User: How does a small helical binder grip a site where exposed backbone and charged side chains lie among hydrophobic and aromatic ones? The target is an SOS response-associated peptidase family protein from an unclassified Vibrio.

Target sequence: MNIIDDPLAEAVSAALGLRFFAKTNSNLCPSQQVSVVGRTDYSMHQFELLWGVKPSWANRVIINAQAESVASKPTFSASYISHRVVVPCSGWYEWKEEKGSKQKYLFSDIEDKPLYMAGIALANNQNMVTLTTQPNLQCAAIHHRMPLLLKDSDVDSWLCGSVVQANALLALPYQRELNITTSDPLPQQGFLF

Starting 63-residue minibinder: SLEELKRELEEMMKEYEEVYKKKGGDPDDDFEDMIQFIWGAETEEQLRSLYEFIAEAFEALLQ

Structure prediction before any mutation:
């Protein structure tokens, strides 16, 4: 994930009506702490959770939950019912193999507004996983999955709403235009070859 | 070097995935995504954190 404090923290604070603090990390990865917004009682609060979980019964690492099954899988269903979170971020990365090398792509809002990744908290609110979904037309050219992104107007329903309201959000395609840039230079070409 | 550590950790992740599949597991997208995060790491500290995250789960799988 890409986290750029200015303007992310101010924009998120204004949009969600809380004081949100972000630490710049242009390459936030699993095993690191991530700033999320969750619900405590009747209001939104910021939490610092570890991205990823290693459940003792699964013998694997888990960093994502698929939106298509999050409500029904035993690993996730209790957290989905009562521990939904969002990850405010400036963007995220995908890699695509092209001509024997991996090309890195950065996805962000076309107007540099915050993105809100849906997630759930696990392991007694110490860890979190992000939700993934089918890519929209824009993202499908690069990767076969994308994060489940919420509009800022839907964040309250996701965090504080009923399971029925959350279920409706699992099926919504993200339709705002994204900016897609490559951060790695393409190989230089020579007309002599 | 950072690139040598990335290759070593990617190889461990591939071995882990192979053993997990042989034991009937479905790696889904998470194993592919972990390999991409390994290649995206920019510091040895990030790679150490990823290593510790993966190694504990892989050791448990081998028991």
């Amino acid at each position: 994930m890409n986290i750029i404090d200015d303007p992310l923290a101010e924009a998120v604070s204004a949009a969600l009506g809380l004081r949100f603090f972000a630490k710049t990390n242009s390459n936030l990865c699993p095993s690191q702490q991530v700033s999320v917004v969750g619900r405590t009682d009747y209001s939104m609060h910021q939490f610092e959770l570890l991205w990823g979980v290693k459940p003792s019964w699964a013998n694997r690492v888990i960093i994502n939950a698929q939106a298509e099954s999050v409500a029904s899988k035993p690993t996730f269903s209790a957290s989905y019912i009562s521990h939904r979170v969002v990850v405010p971020c400036s963007g995220w990365y995908e890699w695509k193999e092209e001509k024997g090398s991996k090309q890195k792509y950065l996805f962000s809002d076309i107007e540099d507004k915050p993105l809100y990744m849906a997630g759930i908290a696990l392991a007694n609110n110490q860890n979190m996983v992000t939700l993934t979904t089918q890519p929209n037309l824009q993202c499908a050219a690069i990767h076969h999955r994308m994060p489940l992104l919420l509009k800022d107007s839907d964040v309250d329903s996701w965090l504080c709403g009923s399971v029925v309201q959350a279920n409706a959000l699992l099926a919504l395609p993200y339709q705002r235009e994204l900016n897609i840039t490559t951060s790695d230079p393409l190989p230089q070409q020579g007309f002599l070859f | 070097s950072l690139e040598e550590l990335k290759r070593e950790l990617e190889e461990m992740m591939k071995e882990y995935e192979e053993v997990y599949k042989k034991k009937g597991g479905d790696p889904d997208d998470d194993f592919e995504d972990m390999i991409q995060f390994i290649w995206g790491a920019e510091t040895e500290e990030q790679l150490r954190s990823l290593y510790e995250f993966i190694a504990e789960a892989f050791e448990a799988l081998l028991q």

Model: It has to cover the oily surfaces while finding partners for the polar groups it buries. Every structure and binding outcome here is computed, not measured. Each step is compared with the template, the best design so far, beginning with your starting sequence.

User: What does D33I/A41D do to the binder?

Model: It comes out far behind in the prediction. D33, in helix 2, hydrogen-bonds to target N64, while loop residue A41 grazes target N27. Isoleucine cannot make that side-chain bond, but no reliable pose emerges, so neither swap can be singled out.

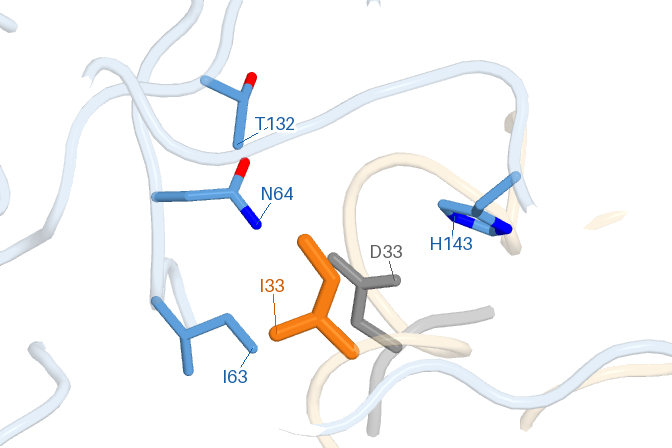
D33I near target I63, N64, T132 and H143, with the old side chain gray, the new one orange and target residues blue. Each close-up shows one of several predicted models, with close polar atoms joined by dashes; the text follows the consensus of the predictions, so the two can differ.

User: And D33N/Q36D, both in helix 2?

Model: The prediction is about level, so the template stays. N33 lacks the hydrogen bond to target N64. D36 lies against target W95, as Q36 does, and adds a salt bridge to target K102. Loss and gain may cancel.

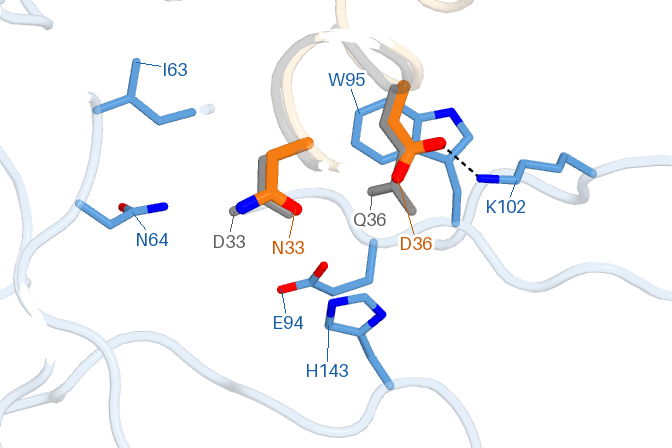
D33N/Q36D with target I63, N64, W95, K102 and H143.

User: What about D29W, in the same helix?

Model: That one falls behind. D29 hydrogen-bonds to target H144 and forms a salt bridge with target R145. Tryptophan instead rests on target R60 and V61, and the binder's D26 and D28 lose their bonds to target R60. Its bulk probably disturbs this polar network.

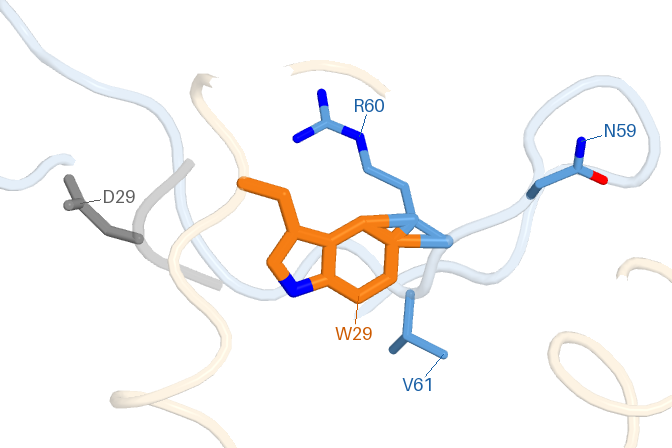
D29W near target N59, R60 and V61, with the old binder laid onto the new pose.

User: Does reversing a charge with E52K matter?

Model: The prediction hardly moves, and the swap is not kept. Either side chain at this helix 3 position only brushes target K54, probably too lightly for charge to count.

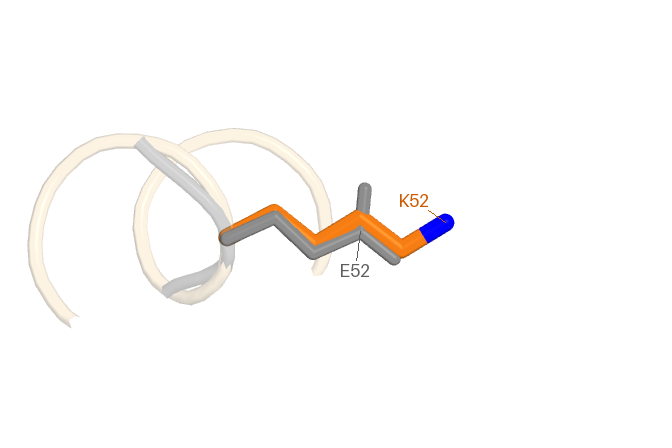
E52K, with no target residue close enough to be drawn.

User: How does M34L fare?

Model: It comes out ahead in the prediction and becomes the template. M34, in helix 2, sits against target P30 and I63; leucine keeps the I63 contact. No added contact explains the gain, though a compact, less flexible hydrophobic side chain may settle here more easily.

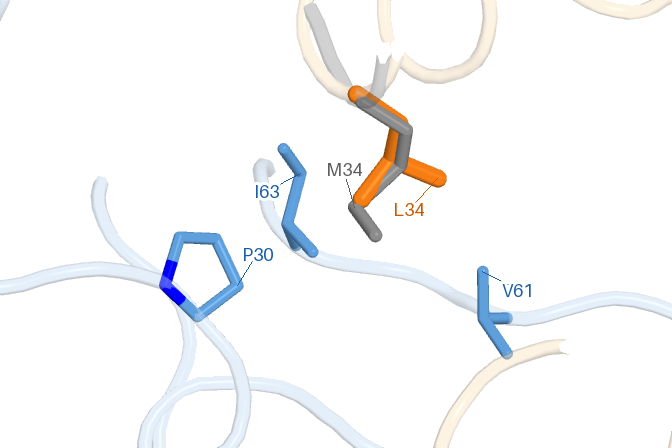
M34L with target P30, V61 and I63.

User: What happens with F31Y/A60F?

Model: The pair lands far behind. Position 31, in helix 2, still leans on target R60, and position 60, in helix 3, still skims target N59. Nearby, the binder's D26 and D28 lose their bonds to target R60, and D29 trades target R145 for R60. That rearrangement may be the cost, but either swap could cause it.

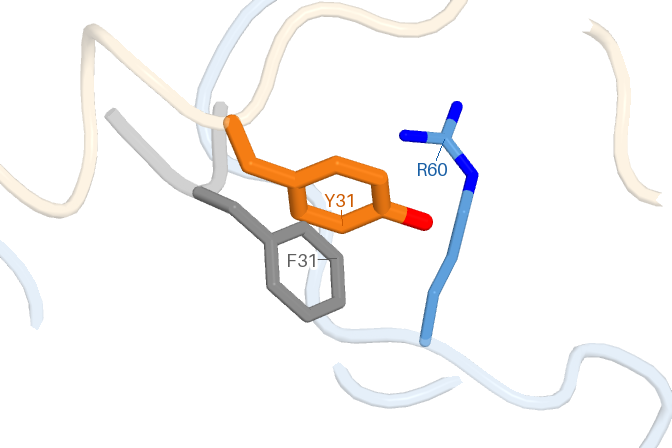
F31Y beside target R60.

User: And P27E, in the loop before helix 2?

Model: The prediction puts it behind. Proline only just reaches target R60, and glutamate finds no lasting partner. Contacts say little here; proline's rigidity may help position the binder's neighbouring D26 and D28.

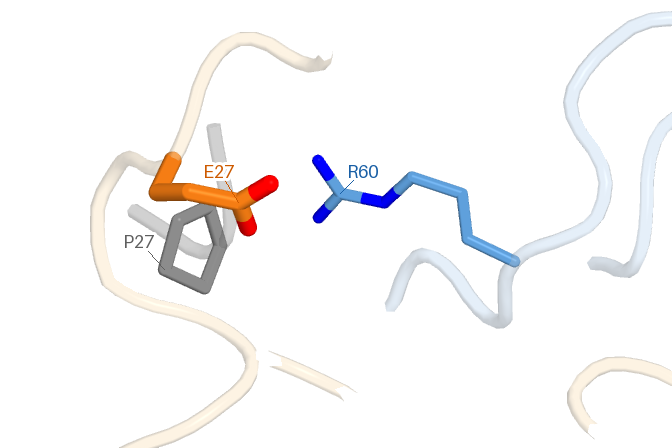
P27E near target R60.

User: What does an aromatic ring do in Q36F?

Model: It comes out about even and is not kept. Phenylalanine lies against target W95 just as glutamine does, so a ring seems to add little.

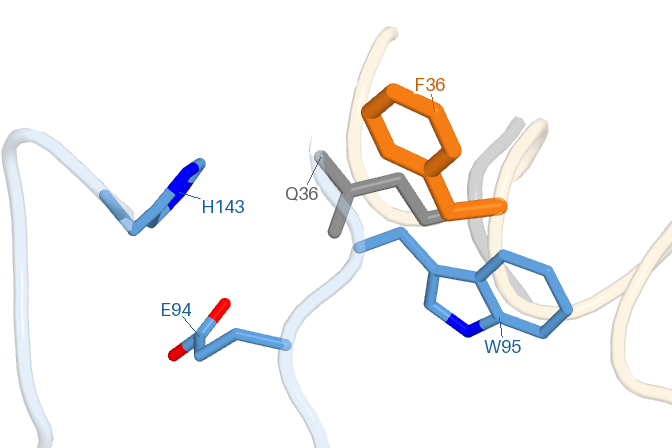
Q36F with target E94, W95 and H143.

User: How about Q36N/F37H?

Model: Together they come out ahead, and both enter the template. N36 keeps target W95 and adds a hydrogen bond to target K102. F37, also in helix 2, covers target C29, P30, W51 and I63, whereas histidine covers P30, W51 and W95. The binder's G40 backbone also gains a bond to target K104. More polar side chains may suit this lysine-lined edge, though neither swap is tested alone.

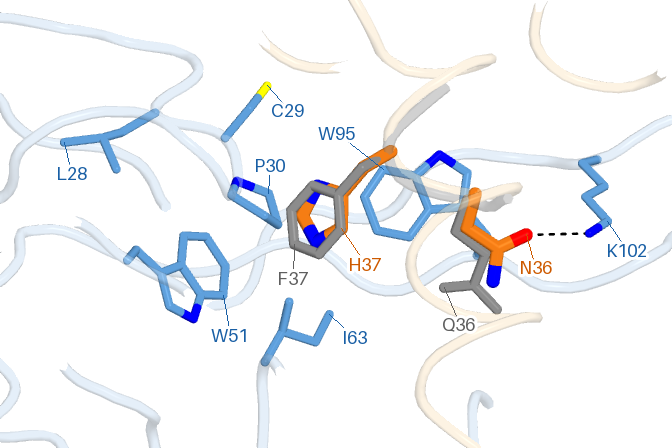
Q36N/F37H with target C29, P30, W51, I63, W95 and K102.

User: What comes of A60M?

Model: It draws level, leaving the template unchanged. Alanine grazes target N59, while methionine reaches target S56. The binder's F53 meanwhile exchanges target I63 for K54, with no apparent net benefit.

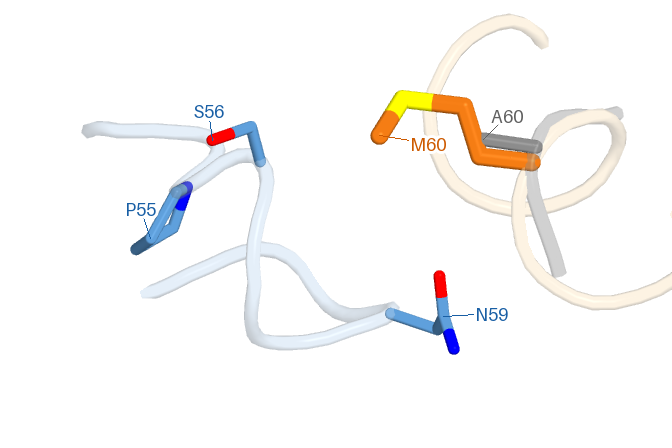
A60M near target P55, S56 and N59.

User: And A57Y, in helix 3?

Model: Tyrosine comes out behind. Alanine rests on target K54; tyrosine spreads over target K54, P55, A58, N59 and R60 and hydrogen-bonds to the K54 and P55 backbone. However, the binder's Y16, L34 and G40 all lose contacts, suggesting that the ring pushes the rest of the interface out of place.

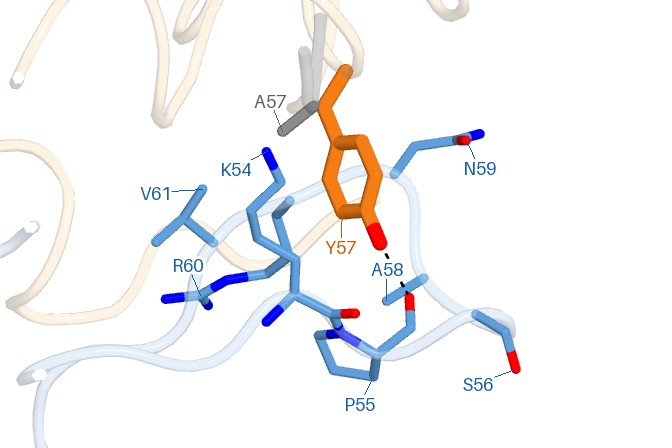
A57Y with target K54, P55, A58, N59, R60 and V61.

User: What about A57G?

Model: The prediction places it ahead, making it the template. Glycine gives up alanine's packing and only lightly meets target K54, N59 and V61. Together with the tyrosine result, this suggests that the target loop needs room, enough to outweigh glycine's usual cost in a helix.

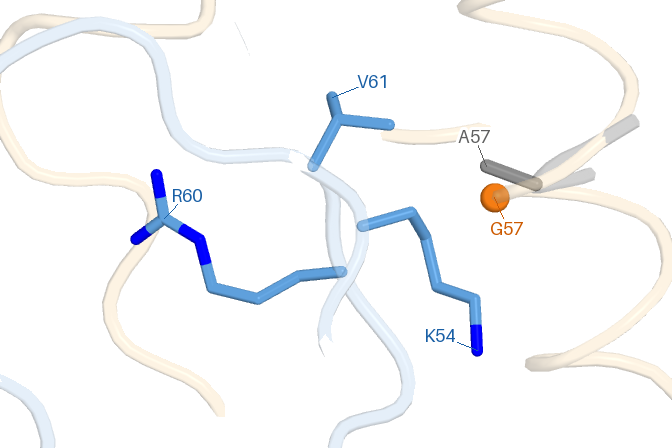
A57G with target K54, R60 and V61.

User: How does E42H do?

Model: It trails the template. E42, in the loop after helix 2, lies against target N27; histidine instead hydrogen-bonds to target D184. The binder's Y16 and L61 also lose their hold on target N59, which may outweigh the new bond.

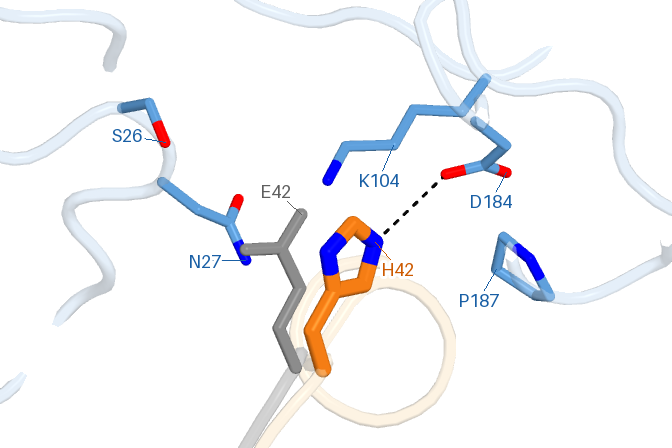
E42H with target N27, K104, D184 and P187.

User: And removing a hydroxyl with S49A?

Model: That comes out behind. S49, in helix 3, hydrogen-bonds to target S31 through both side chain and backbone, while alanine scarcely meets it. The hydroxyl probably secures this small polar contact.

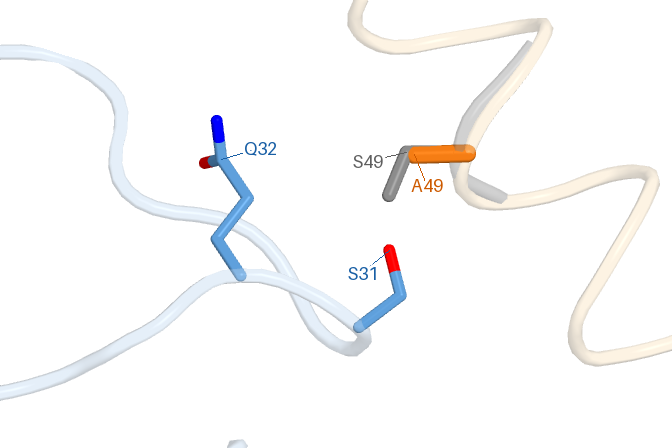
S49A beside target S31 and Q32.

User: What does Y16N/D30A do?

Model: It drops far behind, and the pose shifts. Y16, in helix 1, hydrogen-bonds to the backbone of target N59 and V61. D30, in helix 2, forms a salt bridge with target R60 and hydrogen-bonds to the target's I63 and N64 backbone and N64 side chain. The shorter replacements keep none of these bonds. Both losses plausibly matter, but their shares are unknown.

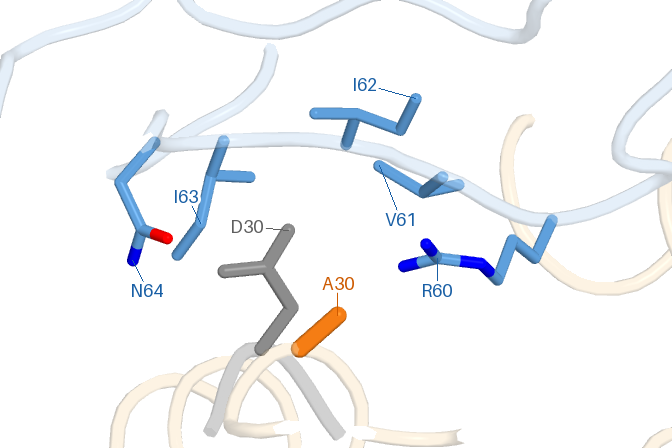
D30A with target R60, V61, I62, I63 and N64.

User: What about L34F?

Model: Phenylalanine finishes behind in the prediction. In this template leucine touches target P30 and I63. The ring keeps P30 but trades I63 for V61, and the binder's D30 also loses its packing against target I63. With leucine ahead of methionine too, shape seems to matter more than hydrophobic bulk.

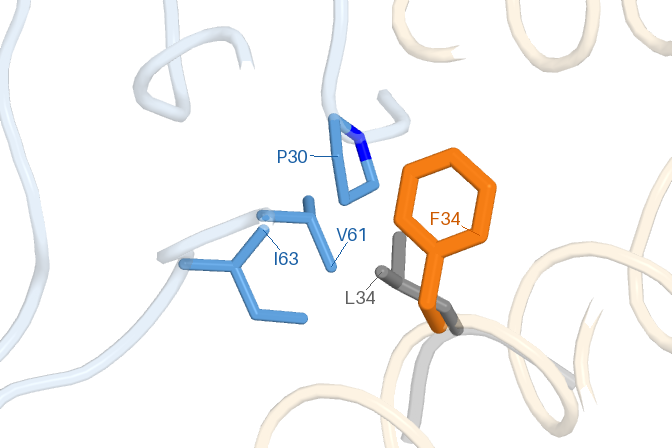
L34F with target P30, V61 and I63.

User: And D30Q/A41Q?

Model: They come out behind. Q30 retains the hydrogen bonds to target I63 and N64 but, being neutral, loses the salt bridge to target R60. Q41 merely brushes target N27 and C29. The missing charge is a plausible cause, though the paired swap prevents a firm assignment.

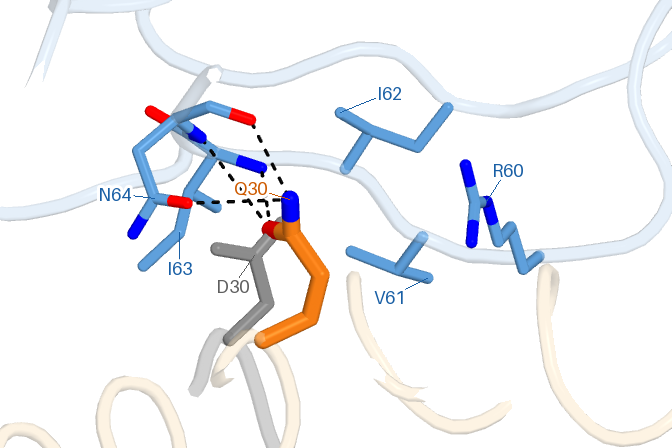
D30Q with target R60, V61, I62, I63 and N64.

User: Which design is best overall?

Model: The one carrying M34L/Q36N/F37H/A57G. It comes out far ahead of the start in the prediction, with a confidently modelled interface.

Final sequence: SLEELKRELEEMMKEYEEVYKKKGGDPDDDFEDLINHIWGAETEEQLRSLYEFIAEGFEALLQ

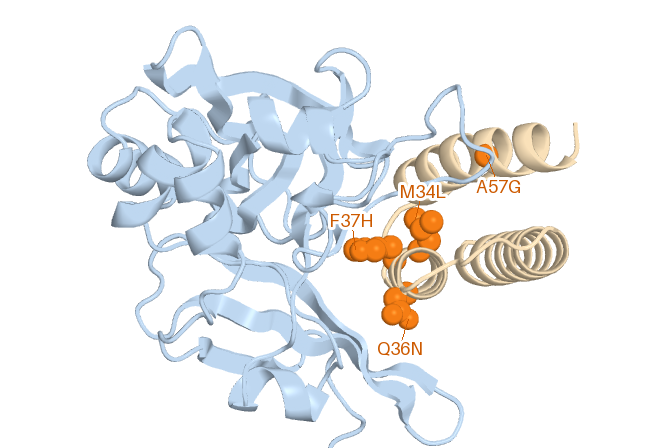
The final complex, with the target pale blue, the binder pale orange and the side chains that differ from the start as orange spheres.

User: So what does this target want from a binder?

Model: The predictions favor a polar network around the target's N59 to N64 stretch. On the binder, that means Y16 reaching exposed backbone, acidic D28 and D30 meeting target R60, and D29 bonding to target H144, with P27 retained in the loop. Elsewhere they favor a hydroxyl at binder position 49 for target S31, and E42 beside target N27.

For packing, they favor leucine at binder position 34, against target P30 and I63, and the N36/H37 pair by target W51, W95 and K102. The binder's F53 also covers much of the site, though it is never varied. Position 57 does best with glycine, while 52 accepts either charge and 60 tolerates methionine.

They argue against large rings at binder positions 29, 34 and 57, and against paired swaps that remove the charge at 30. On this surface, an added contact is a poor bargain in the predictions when it unsettles the polar bonds already in place.